Designing an antibody against an archaeal glutamyl-tRNA reductase dimerisation domain protein

How does an antibody grip a helical surface where glutamates and lysines lie among leucines and a tryptophan? Nonpolar groups favor burial, while charged ones need water or a polar partner. This site belongs to a tetrapyrrole biosynthesis glutamyl-tRNA reductase dimerisation domain-containing protein from Archaea.

Target sequence: MVHNRNKLIDLFIGNISNSIVHKILEKAIDNEEIVSRYEKELLNSWEIAKKYREKINPKTKLPEKDIEYVKDKIIKKVRKELVLRISKGYENIDLNLIEKLVDESLEKMEII

Starting antibody Fv: VH: EVQLVQSGAEVKKPGSSVKVSCKASGGSFTRSAFSWVRQAPGQGLEWMGGIVVIFGTANYAQKFQGRVTITADESTSTAYMELSSLRSEDTAVYYCARTQPEFISILAGISSWGQGTLVTVSS VL: NFMLTQPHSVSESPGKTVTISCTRSSGNIGNSFVYWYQQRPGSAPTTVIYRRDERPSGVPDRFSGSIDSSSNSASLTISGLKTEDEADYYCQSSDRSLYALVFGGGTKLTVL

Co-folded model of the target and the binder:
């Protein structure tokens, strides 16, 4: 299936956001069985995000407008999902990690 | 089969730095996490820190925070550990260690060990 | 954070069974994976038990691991002891709050 550029960006955002959520959750969860399941899902989402990134031009740093859009959307998705988990009684989730991990992930994916 | 080959032994003066390399072959380097573990003469194993290659993030034991830097170079499949401001107490064998390949976490257990690198710190 | 405590040394005769304990000072060891490493003199460690009780390929089935939640401890059991089993043995678990590996102090096994 061929997707237009805007759709590819949104698919990338969805998958990288899921990966970052699970990376933050694994630092907070004190149960290795749950963490090990999450790590397999986290890696799969990361690999899917990488495959979408490879279909998005330019292959190096994106235009500033796209960087701003991607970063804003990822931060909002990650925060929303983590806040939901906190409301369900999850403990030790560090929301201060969001921007750091988003920046690191976008650098690794050559978005920035 | 995964193999980890470390750089050779080093003799260092106090106050200097050492950088130990760990070349990985076999398996997926990018889907790996690496730890650095040292062992002073006659002592046990001491975790120093580790890195998750695919995310490029390193974490350090509190004892070494500020003195240790752990990096990975995907193009050469090589992990590095640099320890600065060396003291005589830093004399040890330094091991690189690769976590289980199914788990891309520093906190997973170790599946492969390097041969070790002796670093001797003496005046 | 927590410590893993092992006996300093154990000894036993060839053909007999030895158990090496690994006691966690705080938290619940049942939520954690525990790994065991063998280190023969002058050699790098090797892994003999994954995730509580799994043996890597090539490790004899006379090596077994277990968890006892009531005493908050893990155990490495070696049956049918051979002189080649003479080594230092380390347990390892993880401290998720510090995001760090924790090793036990090591146990010297002598086969007499």
């Amino acid at each position: 299936m061929v997707h237009n550029r805007n759709k590819l960006i949104d698919l990338f955002i969805g998958n990288i956001s899921n990966s970052i959520v699970h990376k933050i959750l694994e630092k907070a969860i004190d149960n290795e069985e749950i963490v090990s399941r999450y790590e397999k899902e986290l890696l799969n989402s990361w690999e899917i995000a990488k495959k979408y990134r490879e279909k998005i031009n330019p292959k190096t740093k994106l235009p500033e407008k796209d960087i701003e859009y991607v970063k804003d959307k990822i931060i909002k998705k990650v925060r929303k999902e983590l806040v939901l988990r906190i409301s369900k009684g999850y403990e030790n989730i560090d929301l201060n990690l969001i921007e750091k991990l988003v920046d690191e992930s976008l650098e690794k994916m050559e978005i920035i | 089969e995964v193999q980890l080959v470390q750089s050779g032994a080093e003799v260092k003066k106090p106050g200097s730095s050492v950088k130990v390399s760990c070349k990985a072959s076999g398996g997926s380097f990018t889907r790996s996490a690496f730890s650095w573990v040292r062992q002073a003469p006659g002592q046990g194993l001491e975790w120093m820190g580790g890195i998750v290659v695919i995310f490029g993030t390193a974490n350090y034991a509190q004892k070494f925070q500020g003195r240790v830097t752990i990096t990975a170079d995907e193009s050469t499949s090589t992990a590095y550990m640099e320890l600065s401001s060396l003291r005589s107490e830093d004399t040890a064998v330094y091991y690189c260690a690769r976590t289980q390949p199914e788990f891309i976490s520093i906190l997973a257990g170790i599946s492969s060990w390097g041969q070790g690198t002796l670093v001797t710190v003496s005046s | 954070n927590f410590m893993l405590t092992q006996p300093h040394s154990v000894s036993e005769s060839p053909g007999k069974t030895v158990t090496i304990s690994c006691t966690r000072s705080s938290g619940n060891i049942g939520n954690s994976f525990v790994y065991w490493y063998q280190q023969r003199p002058g050699s790098a460690p090797t892994t003999v038990i994954y995730r509580r009780d799994e043996r890597p390929s090539g490790v004899p089935d006379r090596f077994s691991g277990s968890i006892d939640s009531s005493s908050n401890s893990a155990s490495l059991t070696i049956s049918g002891l051979k002189t080649e089993d003479e080594a230092d043995y380390y347990c390892q678990s993880s401290d998720r709050s510090l995001y760090a590996l924790v090793f036990g102090g090591g146990t010297k096994l002598t086969v007499l």

Numbering runs sequentially along each chain. Every structure and binding effect here is computed rather than measured.

1. What does light-chain N31S+S94N do? It is predicted to impair binding, so the starting design stays. In CDR-L1, Asn31 hydrogen-bonds to the backbone of target Asp30 and Glu32, while Ser94 in CDR-L3 only grazes that glutamate. The variant cannot be placed reliably on the target, leaving the cause unclear.

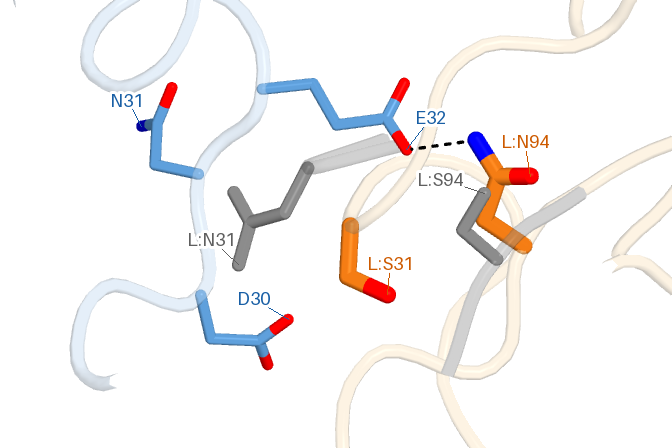
Light-chain N31S+S94N beside target Asp30, Asn31 and Glu32, with old side chains gray, new ones orange and target residues blue. In every panel, a dashed line is a polar contact in that particular model; only those that persist from model to model count as bonds in the text.

2. How does heavy-chain V53L+A108M fare? Predicted affinity rises, making this the running best. Position 53 in CDR-H2 keeps its backbone hydrogen bond to target Lys108. In CDR-H3, methionine reaches target Val35 and Ser36, where alanine had no lasting contact. The added packing plausibly helps, though neither mutation is tested alone.

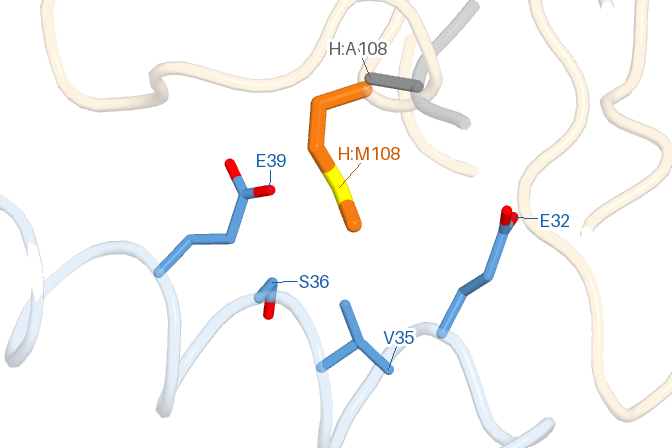
Heavy-chain A108M with target Glu32, Val35, Ser36 and Glu39.

3. What about heavy-chain M108L? Predicted binding is about the same, and Met108 stays. Leucine lies against target Glu32, Ser36 and Glu39 instead of Val35 and Ser36, suggesting that either sizable nonpolar side chain can cover this part of the helix.

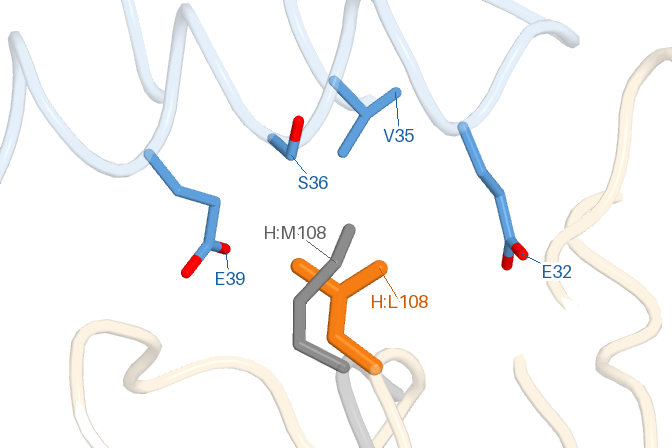
Heavy-chain M108L with target Glu32, Val35, Ser36 and Glu39.

4. What follows from heavy-chain I54A + light-chain F33H? The pair is predicted to destabilize the complex severely and is dropped. Ile54 in CDR-H2 rests on target Trp46, and Phe33 in CDR-L1 covers target Glu32, Glu33 and Ser36. Smaller or more polar replacements may weaken both patches, but no dependable structure emerges to show it.

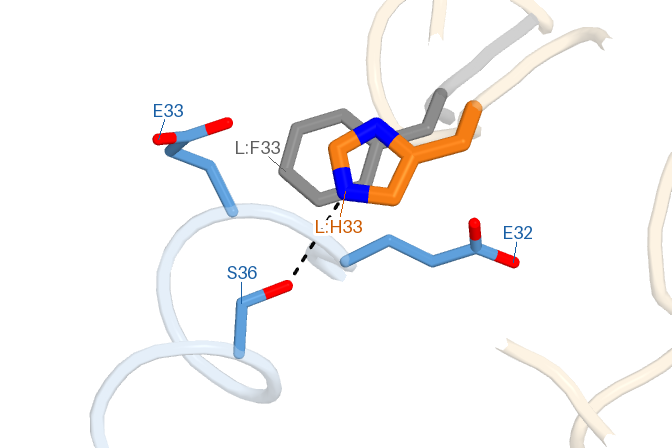
Light-chain F33H with target Glu32, Glu33 and Ser36.

5. What comes of heavy-chain E102G+F103D? It is expected to help and becomes the running best. In CDR-H3, Glu102 only brushes the target, as does glycine. Phe103 lies against target Ser36, Glu39 and Lys40, whereas aspartate scarcely reaches Glu39. Heavy-chain Ile104 gains packing against target Glu39 and light-chain Arg51 hydrogen-bonds to target Ser36, but bonds to target Lys108 disappear. The loop may settle differently; the contacts alone do not explain the gain.

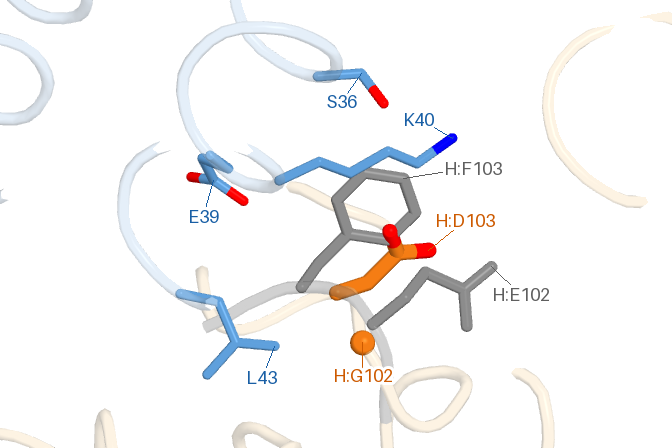
Heavy-chain E102G+F103D with target Ser36, Glu39, Lys40 and Leu43.

6. How does heavy-chain R31P+F55G compare? It scores far below the running best. In CDR-H1, proline touches target Leu43 but cannot replace arginine's salt bridge to Glu47. In CDR-H2, glycine removes the ring that lay against target Lys23 and Trp46. Either loss could matter, as could altered backbone flexibility.

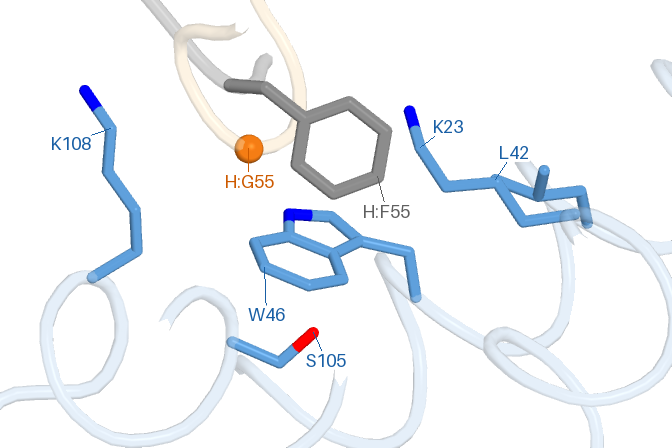
Heavy-chain F55G with target residues including Lys23, Leu42 and Trp46.

7. And heavy-chain S105N + light-chain F33K? Predicted affinity falls sharply, and neither is kept. Ser105 in CDR-H3 hydrogen-bonds to target Glu39. Lysine might seem suited to target Glu32 and Glu33, but it lacks the flat face that phenylalanine lays against them. The variant's placement is too uncertain to reveal its contacts.

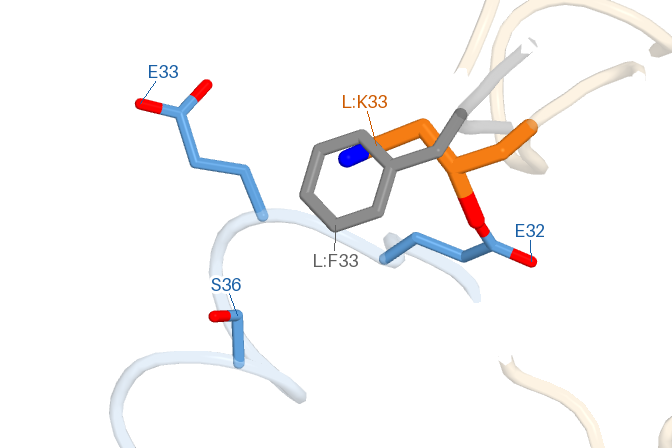
Light-chain F33K with target Glu32, Glu33 and Ser36.

8. What is the effect of heavy-chain T30S? It scores about level with the running best and is not adopted. Neither residue at this CDR-H1 position consistently touches the target, which probably explains why the methyl group matters little.

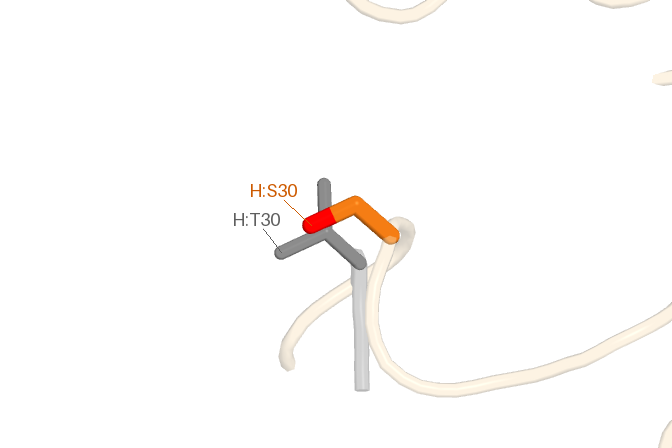
Heavy-chain T30S, with no target residue near enough to draw.

9. What happens with heavy-chain V52D? It is predicted to stabilize the complex and is carried forward. Valine at this CDR-H2 position makes no lasting contact, while aspartate forms a salt bridge with target Lys23, the likely source of the gain. Nearby, heavy-chain Leu53 and Glu74 regain their bonds to target Lys108, and heavy-chain Phe55 reaches target Leu101, although some hydrogen bonds elsewhere are lost.

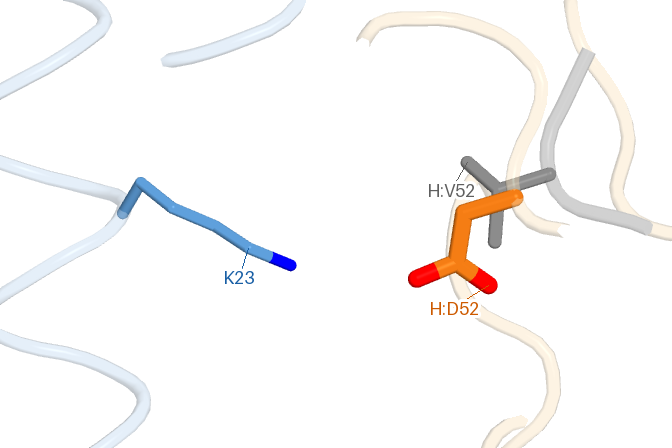
Heavy-chain V52D with target Lys23.

10. Where does heavy-chain R31Y + light-chain F33Y land? It is expected to hurt and is set aside. Heavy-chain Tyr31 leans on target Leu43 and Glu47 without arginine's salt bridge. Light-chain Tyr33 keeps packing only against target Glu32, losing Glu33, Ser36 and a backbone hydrogen bond. The missing charge or a poorly accommodated hydroxyl could be responsible.

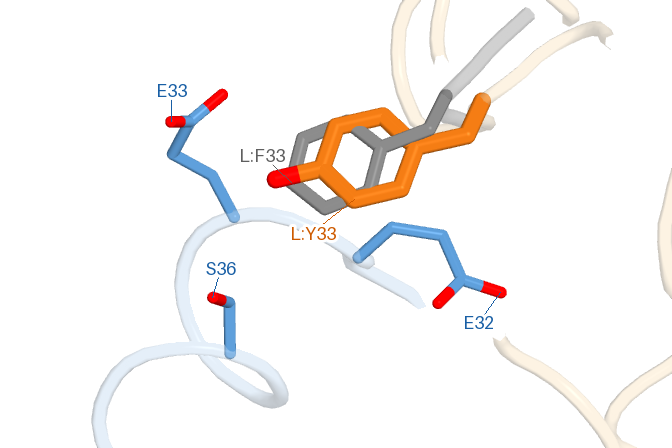
Light-chain F33Y with target Glu32, Glu33 and Ser36.

11. What does heavy-chain I104V change? Predicted affinity hardly moves, so Ile104 stays. The shorter valine gives up packing against target Glu39 and Leu42 but retains Leu43 and the backbone hydrogen bond to Glu39. Heavy-chain Ile54 now reaches target Leu42, perhaps compensating.

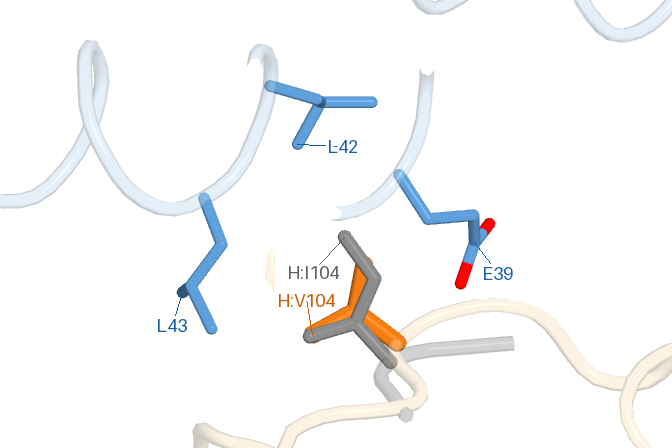
Heavy-chain I104V with target Glu39, Leu42 and Leu43.

12. How does heavy-chain F55Q + light-chain R96Y perform? It is predicted to impair binding greatly and is discarded. Phe55 spans target Lys23, Leu42, Trp46 and Leu101, while glutamine retains only Trp46. In CDR-L3, tyrosine preserves arginine's packing against target Glu32 and Val35 but loses the Glu32 salt bridge. Both losses may contribute.

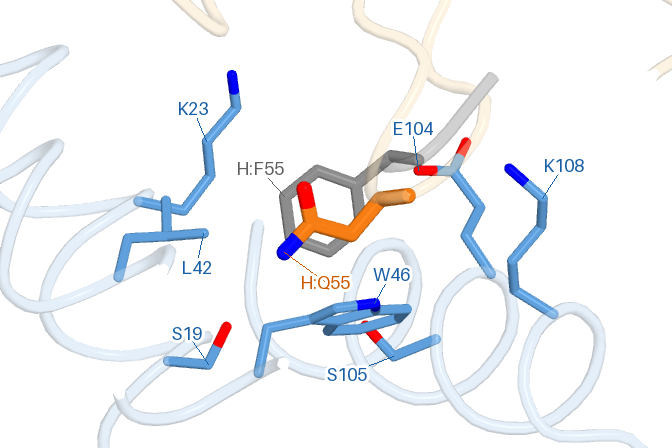
Heavy-chain F55Q with target residues including Lys23, Leu42 and Trp46.

13. What about heavy-chain L53D+F55E? The variant scores far below the running best. Glu55 forms salt bridges with target Lys23 and Lys27 but abandons Leu42, Trp46 and Leu101. Heavy-chain positions 53 and 74 also lose their bonds to target Lys108. The new charge pairs apparently cannot repay these losses.

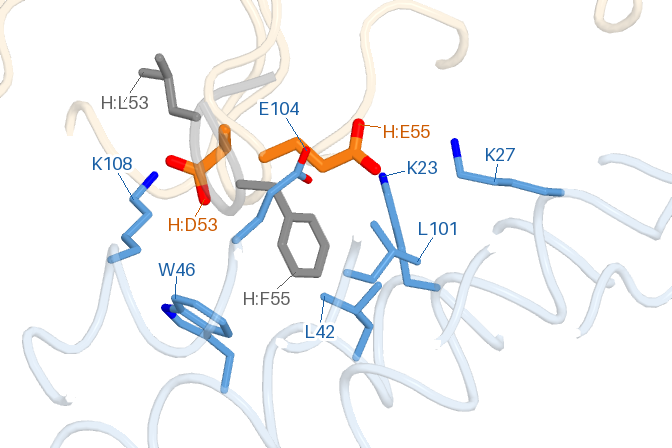
Heavy-chain L53D+F55E with target residues including Lys23, Lys27, Trp46 and Lys108.

14. What results from heavy-chain L53T + light-chain S32I? Predicted affinity falls, leaving the running best in place. Thr53 keeps the backbone hydrogen bond to target Lys108. Ile32 in CDR-L1 presses against target Glu32, which serine only grazed, while light-chain Arg96 loses its packing there. These contacts offer no clear explanation.

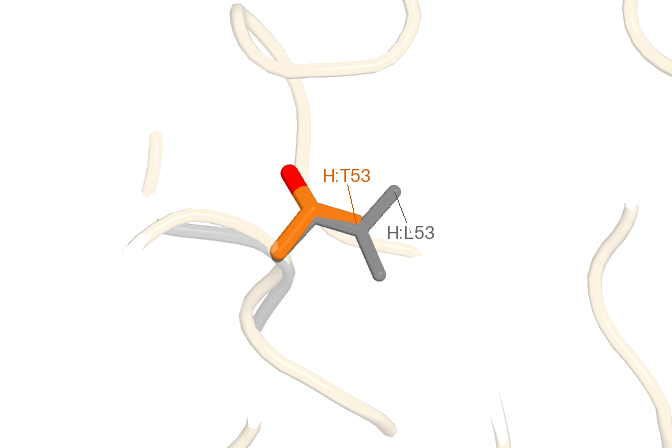
Heavy-chain L53T, with no target residue drawn.

15. How does heavy-chain D103R+I104L turn out? It is expected to hurt badly and is not kept. Arg103 gains a salt bridge to target Glu39 and a hydrogen bond to Ser36, but heavy-chain Ser105 and light-chain Arg51 lose their hydrogen bonds to those residues. Leu104 still meets target Leu43 but no longer packs against Glu39 or Leu42. Arginine may displace existing partners, or leucine may fit poorly.

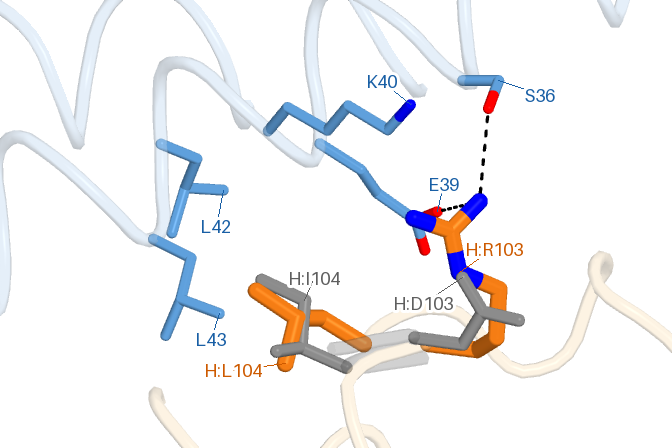
Heavy-chain D103R+I104L with target Ser36, Glu39, Lys40, Leu42 and Leu43.

Which design is best overall? Variant 9, carrying heavy-chain V52D+V53L+E102G+F103D+A108M and an unchanged light chain, has far better predicted binding than the start and a confidently modelled interface.

Its sequence: VH: EVQLVQSGAEVKKPGSSVKVSCKASGGSFTRSAFSWVRQAPGQGLEWMGGIDLIFGTANYAQKFQGRVTITADESTSTAYMELSSLRSEDTAVYYCARTQPGDISILMGISSWGQGTLVTVSS VL: NFMLTQPHSVSESPGKTVTISCTRSSGNIGNSFVYWYQQRPGSAPTTVIYRRDERPSGVPDRFSGSIDSSSNSASLTISGLKTEDEADYYCQSSDRSLYALVFGGGTKLTVL

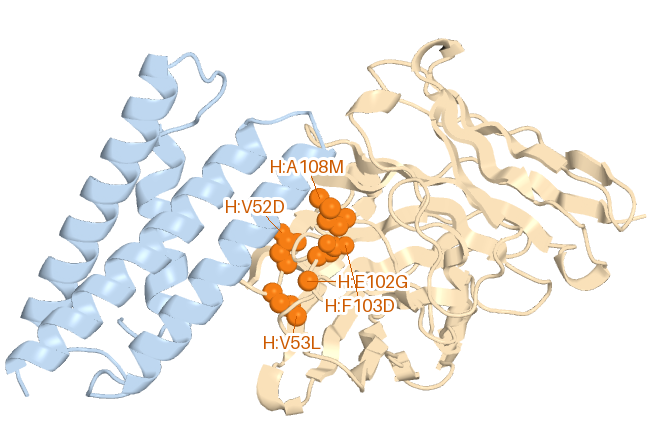
The final complex, with the target pale blue, the antibody pale orange and mutated side chains as orange spheres.

What does this target want from a binder? The predictions favor a nonpolar core, with heavy-chain Ile54, aromatic Phe55 and isoleucine or valine at 104 covering target Leu42, Leu43, Trp46 and Leu101. Methionine or leucine at heavy-chain 108 and phenylalanine at light-chain 33 extend the packing along the helix.

Around this core they favor matched charges: heavy-chain Asp52, Arg31 and Glu74 opposite target Lys23, Glu47 and Lys108, and light-chain Arg96 opposite target Glu32. Of these, only Asp52 is tested alone. The predictions argue against replacing either phenylalanine or crowding target Glu39, where heavy-chain Ser105 already hydrogen-bonds, though that evidence comes from paired mutations. A new salt bridge looks most useful when it leaves the existing packing intact.